# Fitting two helices to a hydrophobic patch on a dehydroquinate synthase domain

The binder covers a largely hydrophobic surface formed by two target helices and the loops and strands beside them, with arginines at its edges. The target is the 3-dehydroquinate synthase C-terminal domain-containing protein, and the sequence shown may be one domain of it. The binder is a 78-residue minibinder.

Target sequence: MLELESPNLHEIALDRVIAFGHSLSPTLELAPVIPLRHGHAINIDMSYFITVAARRGILTEKQRDEYHELSHRVGLSMDHDLFTEELVKKGTQAILKTRDNKQRFAIPSPYGTCQFINDISYSEMFECLKVHKELIKEKYR

Starting binder sequence: SEALRELRKLLKKAGSKKLARAVKNYLENGMSVEDFFDDISEVLADEFDSGDFDFYDYFFEIFILILKVIDEVIKQRQ

Predicted starting complex, target first:
Amino acid sequence: MLELESPNLHEIALDRVIAFGHSLSPTLELAPVIPLRHGHAINIDMSYFITVAARRGILTEKQRDEYHELSHRVGLSMDHDLFTEELVKKGTQAILKTRDNKQRFAIPSPYGTCQFINDISYSEMFECLKVHKELIKEKYR
Amino acid sequence: SEALRELRKLLKKAGSKKLARAVKNYLENGMSVEDFFDDISEVLADEFDSGDFDFYDYFFEIFILILKVIDEVIKQRQ
Repeated sequence: MLELESPNLHEIALDRVIAFGHSLSPTLELAPVIPLRHGHAINIDMSYFITVAARRGILTEKQRDEYHELSHRVGLSMDHDLFTEELVKKGTQAILKTRDNKQRFAIPSPYGTCQFINDISYSEMFECLKVHKELIKEKYR
Repeated sequence: SEALRELRKLLKKAGSKKLARAVKNYLENGMSVEDFFDDISEVLADEFDSGDFDFYDYFFEIFILILKVIDEVIKQRQ
């Protein structure tokens, strides 16, 4: 009997490839009756995790504001009414099912890099969501 | 522009012909920001599994530079 084993060398690369901007955006993109444009859903995801990174001290508030201001000037969305605590919970549950019960949320980790975290609680995610919505509403609405 | 030069340098290092072509098309053919960002997002999804792109180390910088290039084009178009 001939055994043929193909090494699966792409598992780690797949995790890296579907990182920044693709954590919650797949769930958010499909939440409205008419799906969001893909680029808007991704930018909402990225803008939110930039707020998380700044709250954690991984980015400065100046770096966070630079990204948010650029997003605003180019007309890309940074928030949505359906980007709610319920959405965050549903999106996180979908991630756990597909990522081997690990969060692996991509987060900016010093300028120009990205790393995964597995240690963000719902409490922290919901606090960051509130902070993010207040920030965007105050500065860009 | 400095942002465009740095973006092209990073894309060459990353080896993404599709992303470089998308940037060139935006600059030359007047596509909307939304269509451009959708194209980039789709190219990134397609190329995530290529295996030779050091994407995680440069992803945030690439997006910042893309936004800066878009901002420059918008200012030029007034």

Helices 3 and 4 of the binder make the contacts. From helix 3, Asp35 and Asp38 form salt bridges with the target's Arg37, while Phe37 and Phe48 pack on its surface. From helix 4, Phe60 sits among the target's Ile50, Tyr67, Pro108, Tyr111 and Gly112, Leu67 packs on Tyr67 and Leu70, and Asp71 pairs with Arg73.

Structures and outcomes alike are computed, by scoring modelled interfaces, and nothing here is measured. Each mutant is compared with the running best, which at first is the starting design.

## D38M/D49Y/Y56I/F60I

These mutations fall at Asp38 and Asp49 on helix 3 and at Tyr56 and Phe60 on helix 4. Together they are predicted to impair binding, and the starting design remains the running best. Met38 gives up the salt bridge with the target's Arg37 and packs on its His38 instead. Tyr49 reaches Leu14, but Ile56 loses Tyr56's packing on Arg16 and Phe116, and Ile60 keeps only Tyr111 of Phe60's neighbours. Lost aromatic surface probably contributes, though the four effects cannot be separated.

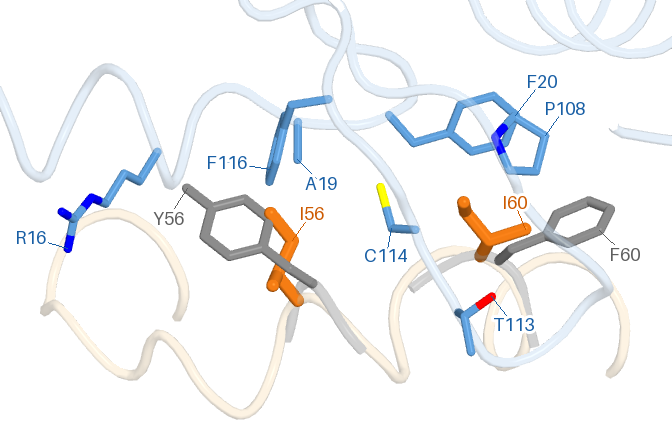
Close-up of F60I and Y56I, with the old side chains gray, the new ones orange and target residues including Phe20, Pro108, Cys114 and Phe116 blue. In every panel, a dashed line is a polar contact in that particular model; the text follows the consensus of the predictions, so the two can differ.

## Y58F

This mutation removes the hydroxyl of Tyr58, on helix 4. Predicted binding is essentially unchanged, so the running best stays as it is. Both Tyr58 and Phe58 only graze the target's Gly112. With so little contact on either side of the change, the hydroxyl appears to matter little.

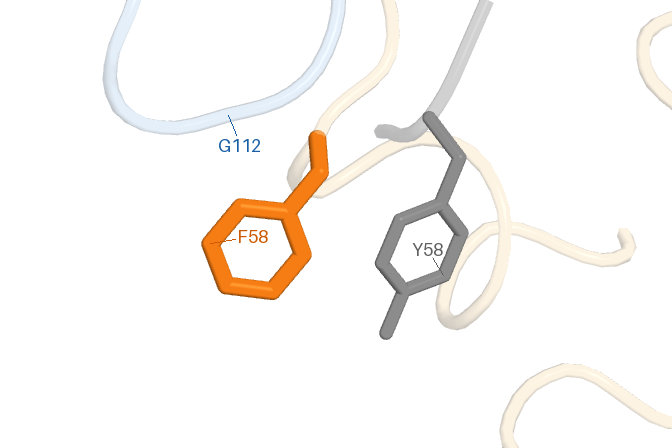
Close-up of Y58F beside the target's Gly112.

## L67T/I70Q

Both mutations replace aliphatic residues on helix 4 with polar ones. The modelled interface deteriorates sharply, and the mutant is set aside. In the running best, Leu67 packs on the target's Tyr67 and Leu70, and Ile70 packs on Val74. The model does not settle on a reliable placement for the mutant, so its new contacts cannot be read. Polar groups facing a hydrophobic surface are a likely cause, but the pair does not show which position matters more.

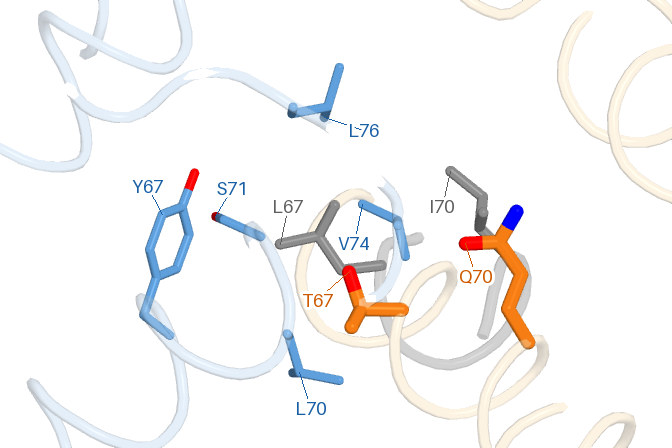
Close-up of L67T and I70Q, laid onto the earlier design's pose, near the target's Tyr67, Leu70 and Val74.

## D71Y

Asp71, near the end of helix 4, becomes tyrosine. The modelled interface holds level, neither better nor worse, and Asp71 is kept. The salt bridge with the target's Arg73 disappears, yet Tyr71 still packs on that arginine. Elsewhere, Tyr56 gains packing on Cys114 and Ile64 on Glu66. These contacts may offset the lost charge pair.

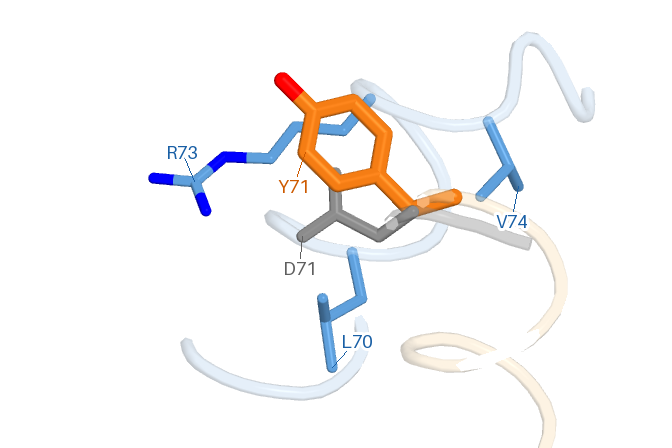
Close-up of D71Y near the target's Leu70, Arg73 and Val74.

## E34D/I74L

One mutation shortens an acidic side chain on helix 3; the other exchanges one aliphatic residue for another near the end of helix 4. The pair is predicted to improve binding and becomes the running best. Glu34 packs on the target's His40, whereas Asp34 hydrogen-bonds to it, and the binder's backbone at this position also hydrogen-bonds to Arg37. Leu74 keeps the packing on Val74. The new polar contacts at position 34 are a plausible source of the gain, but the mutations are not tested separately.

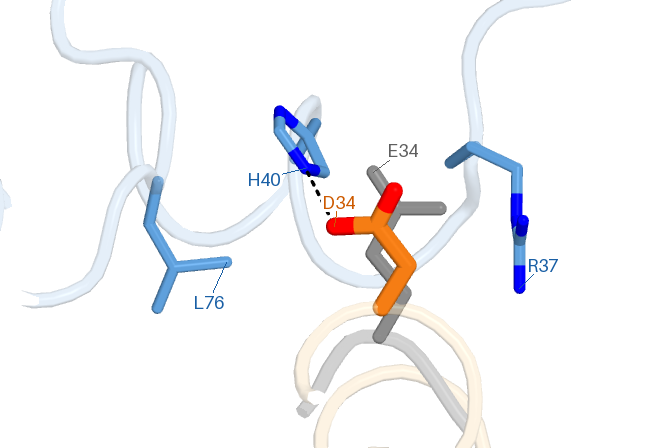
Close-up of E34D near the target's Arg37, His40 and Leu76.

## D38L/E61L/F63Y/D71N

Here Asp38 on helix 3 changes along with Glu61, Phe63 and Asp71 on helix 4. The modelled interface deteriorates sharply, and none of the four is carried forward. The running best has salt bridges from Asp38 to the target's Arg37 and from Asp71 to Arg73, with Phe63 packed on Met46. Neither leucine nor asparagine carries the charge needed for those salt bridges. The mutant's own placement is unreliable, however, so the loss cannot be assigned to any one change.

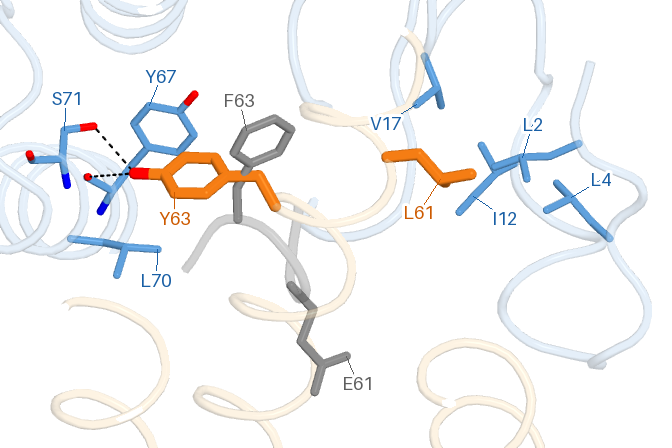
Close-up of F63Y and E61L near target residues including Val17, Tyr67 and Leu70.

## F60W

Phe60, midway along helix 4, becomes the larger aromatic tryptophan. This single mutation is predicted to improve binding and joins the running best. Phe60 packs on the target's Ile50 and Pro108; Trp60 keeps both and adds Leu59, Gln63 and Pro110. Asp34 also gains a salt bridge with Arg37, although Phe37 loses Met46 and Tyr56 loses Phe116. The broader aromatic surface likely suits this mostly hydrophobic site.

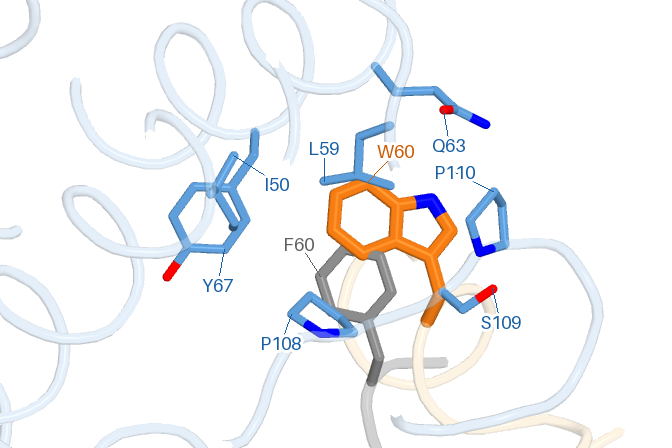
Close-up of F60W among the target's Ile50, Leu59, Gln63, Pro108 and Pro110.

## F37L/D38Q

These neighbouring mutations on helix 3 remove an aromatic ring and a negative charge. Binding is predicted to be strongly impaired, and the running best is unchanged. Phe37 packs on the target's Gly39, Asn43 and Leu76, but Leu37 keeps only Leu76. Gln38 lacks Asp38's salt bridge with Arg37 and its hydrogen bond to the backbone of Gly39. The binder also shifts in the model. Lost aromatic surface and lost charge may both contribute, and this mutant cannot divide the blame.

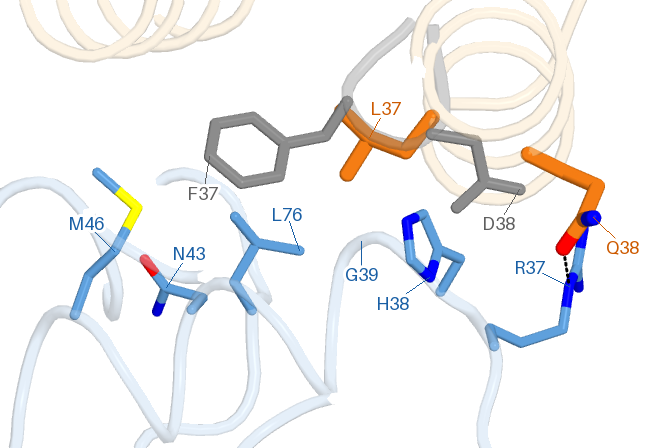
Close-up of F37L and D38Q near the target's Arg37, Gly39, Asn43 and Leu76.

## S41V/S50A/F53Q/D57N

Two mutations lie on helix 3, at Ser41 and Ser50, and two on helix 4, at Phe53 and Asp57. The modelled interface improves, and all four are carried forward. Val41 packs on the target's Ile42, as Ser41 does, but offers a more hydrophobic side chain. Positions 50 and 53 have no steady target contact before or after, and residue 57 keeps its backbone-to-backbone hydrogen bond with Gly112. Asp34 loses its salt bridge with Arg37. The valine may help, but the contacts do not establish what drives the gain.

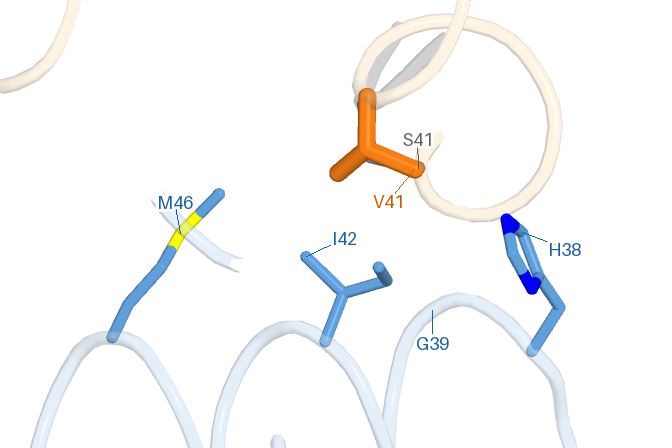
Close-up of S41V near the target's His38, Gly39, Ile42 and Met46.

## I64L/L67Y

Both mutations are on helix 4, where Ile64 and Leu67 face the same target helix. Together they are predicted to impair binding, so both original residues stay. Leu64 keeps Tyr67 but loses Glu66 and Leu70. Tyr67 of the binder gains packing on the target's Ser71, Val74 and Leu76 and hydrogen bonds to Asn43 and Tyr67, while Asn57 loses its bond with Gly112. Added contacts at position 67 evidently do not guarantee a better prediction, and the cause remains unresolved.

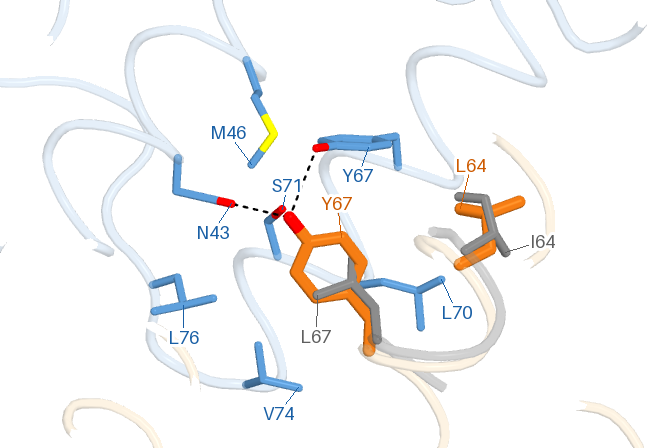
Close-up of L67Y and I64L near the target's Asn43, Tyr67, Leu70 and Val74.

## V41Y/Q53T

Val41 on helix 3 becomes a large aromatic residue, and Gln53 on helix 4 becomes threonine. The modelled interface deteriorates, leaving the running best in place. Tyr41 keeps the target's Ile42, adds packing on Gly39 and Met46, and hydrogen-bonds to Asn43 and Tyr67. Meanwhile, the backbone hydrogen bond from Asp34 to Arg37 and Phe37's packing on Asn43 disappear. Position 53 touches nothing steadily in either version. The bulk of Tyr41 may disturb its neighbours, but the contacts alone do not settle the matter.

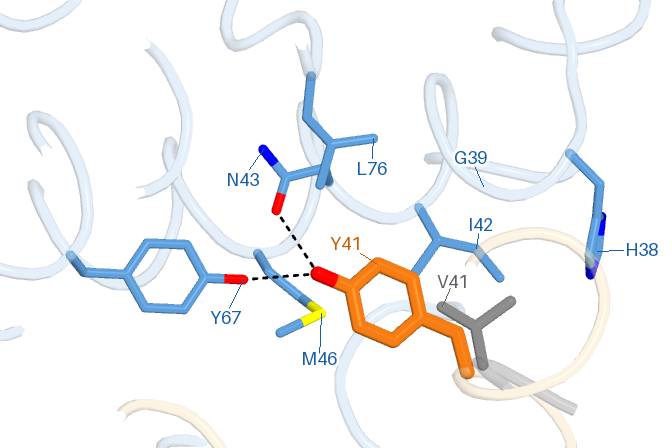
Close-up of V41Y near the target's Ile42, Asn43, Met46 and Tyr67.

## D49E/F63L

One mutation lengthens an acidic side chain on helix 3, and the other replaces an aromatic residue with an aliphatic one on helix 4. The pair is predicted to improve binding and becomes the running best. Asp49 only grazes the target's Val17, while Glu49 packs on Ala19. Leu63 keeps Phe20 and exchanges Met46 for Tyr67. Phe48 also gains Ala106. The longer acid and the compact hydrophobic side chain both appear compatible with the site, but their contributions remain unseparated.

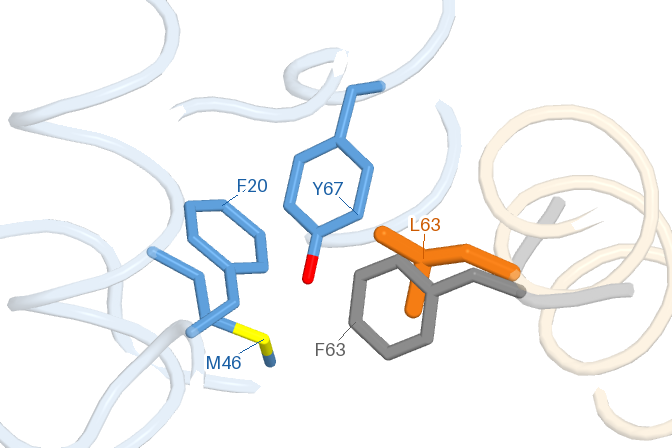
Close-up of F63L near the target's Phe20, Met46 and Tyr67.

## E61L

Glu61 on helix 4 becomes leucine, exchanging a charge for a hydrophobic side chain. Predicted binding barely moves, and glutamate is retained. Neither residue makes a steady contact with the target, which plausibly explains the indifference.

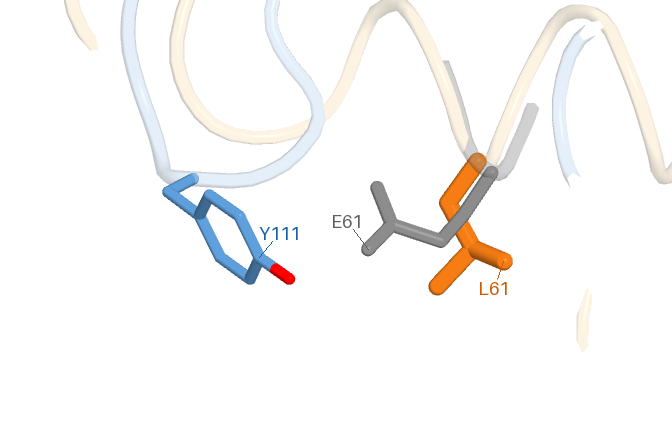
Close-up of E61L near the target's Tyr111.

## D38S

Asp38 on helix 3 becomes the small, uncharged serine, this time with no other change. The mutant is predicted to bind about as well as the running best, which keeps its aspartate. The salt bridge with the target's Arg37 and the hydrogen bond to Gly39's backbone are lost, and Ser38 packs on His38. Asp34 now hydrogen-bonds to the backbones of Gly39 and His40, although Glu42 loses its contacts with His22. The new bonds from Asp34 may compensate for much of the loss.

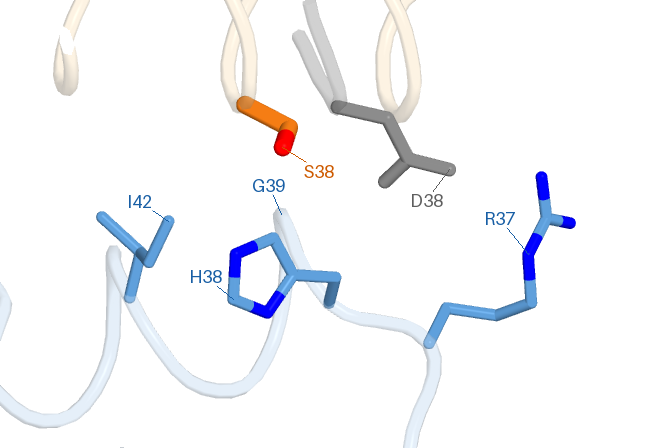
Close-up of D38S near the target's Arg37, His38, Gly39 and Ile42.

## D35Q/D38E/F48Q/K68S

Three mutations alter helix 3, and K68S alters helix 4. The modelled interface deteriorates sharply, and the running best stands. Gln35 barely meets the target's Arg37, and Glu38 packs on His38 without its predecessor's salt bridge. Gln48 retains only faint contact with Phe20 and Cys114, where Phe48 also packs on Ala19, Ala106 and Phe116. Ser68 loses the salt bridge with Glu66. Replacing an aromatic residue with a polar one in this hydrophobic pocket is a likely contributor, but not an isolated one.

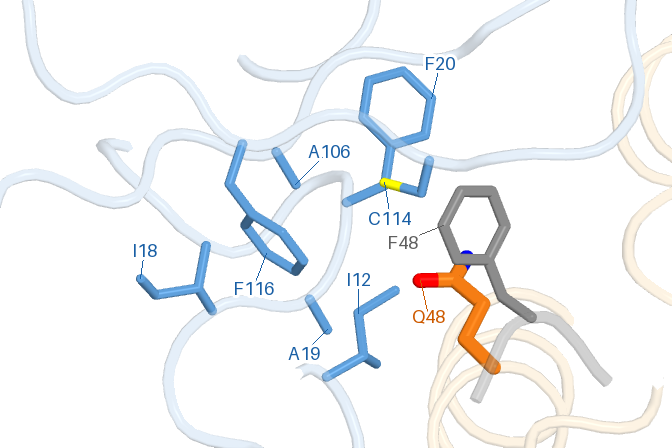
Close-up of F48Q among target residues including Ala19, Phe20, Ala106 and Phe116.

## E42K

Glu42 on helix 3 becomes lysine, reversing its charge. The modelled interface shows no meaningful change, and glutamate remains. Glu42 packs on and hydrogen-bonds to the target's His22 and His38; Lys42 keeps only packing on His38. Those hydrogen bonds therefore seem to add little to the prediction.

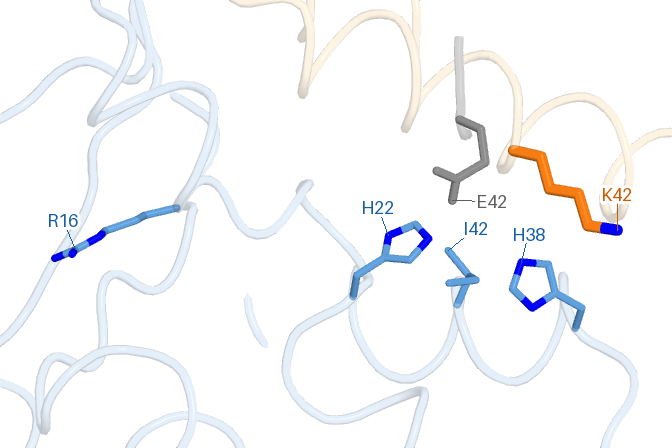
Close-up of E42K near the target's Arg16, His22, His38 and Ile42.

## E42H/F59Y

Glu42 on helix 3 becomes histidine, and Phe59 on helix 4 gains a hydroxyl as tyrosine. Predicted binding again stays level, so neither mutation is adopted. His42 packs on the target's His38 but loses the hydrogen bonds and the contact with His22. Tyr59 packs on Phe20 and Pro108 just as Phe59 does, while Phe37 loses Met46. The preserved aromatic packing at position 59 may help explain the small effect.

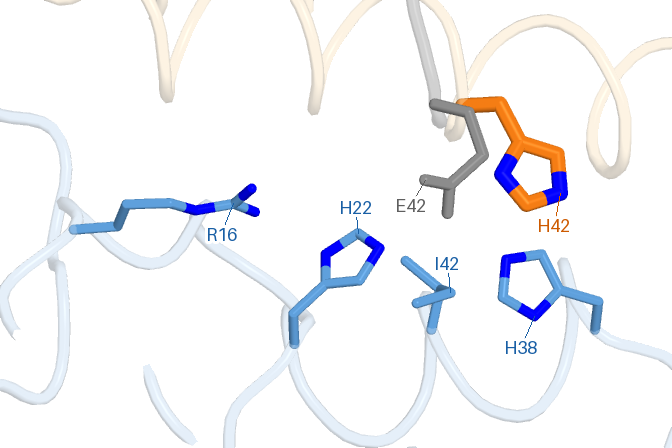
Close-up of E42H near the target's Arg16, His22, His38 and Ile42.

## The final design

The D49E/F63L mutant is the overall best. Relative to the start it carries E34D/S41V/D49E/S50A/F53Q/D57N/F60W/F63L/I74L, and its predicted binding is far better.

Final binder sequence: SEALRELRKLLKKAGSKKLARAVKNYLENGMSVDDFFDDIVEVLADEFEAGDQDFYNYFWEILILILKVIDEVLKQRQ

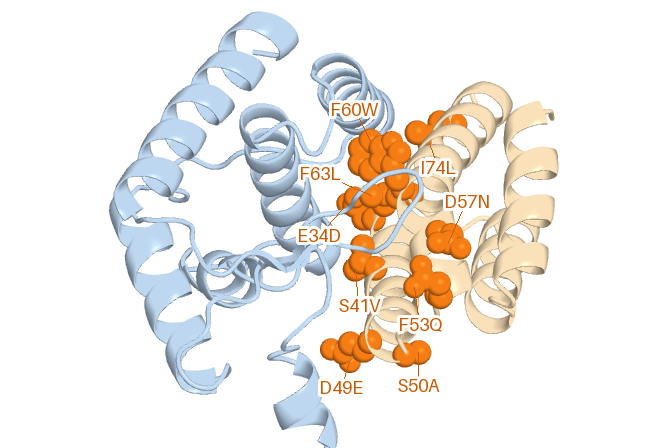
The whole final complex, with the target pale blue, the binder pale orange and the side chains that differ from the start shown as orange spheres.

## What this target wants from a binder

The predictions favor a broad aromatic side chain at binder position 60, against the target's Ile50, Leu59, Gln63 and Pro108. This is the clearest lesson, because F60W improves the modelled interface on its own. Nearby, leucine at 63 is favored over phenylalanine only in company with D49E.

Along the rest of helix 4, aliphatic residues at 64, 67, 70 and 74 suit the target's Tyr67, Leu70 and Val74. Polar replacements at 67 and 70 are best avoided together, and tyrosine at 67 fares poorly alongside I64L despite its extra contacts. On helix 3, phenylalanine at 37 and 48 looks valuable, though both were replaced only in combinations. Valine at 41 appears in an improved set, while tyrosine there appears in a worse one.

Acidic residues at 34 and 35 suit the neighbourhood of the target's Arg37, with aspartate at 34 part of a favorable pair. Aspartate at 38 also pairs with Arg37, but serine alone is tolerated, so that salt bridge does not look indispensable. Likewise, tyrosine can replace Asp71 beside Arg73 without a predicted penalty.

Positions 42, 58 and 61 tolerate the changes tried there and offer little obvious leverage. Overall, the predictions favor keeping the hydrophobic core of the interface, placing acids near the arginines, and not treating a longer set of contacts as proof of a better binder.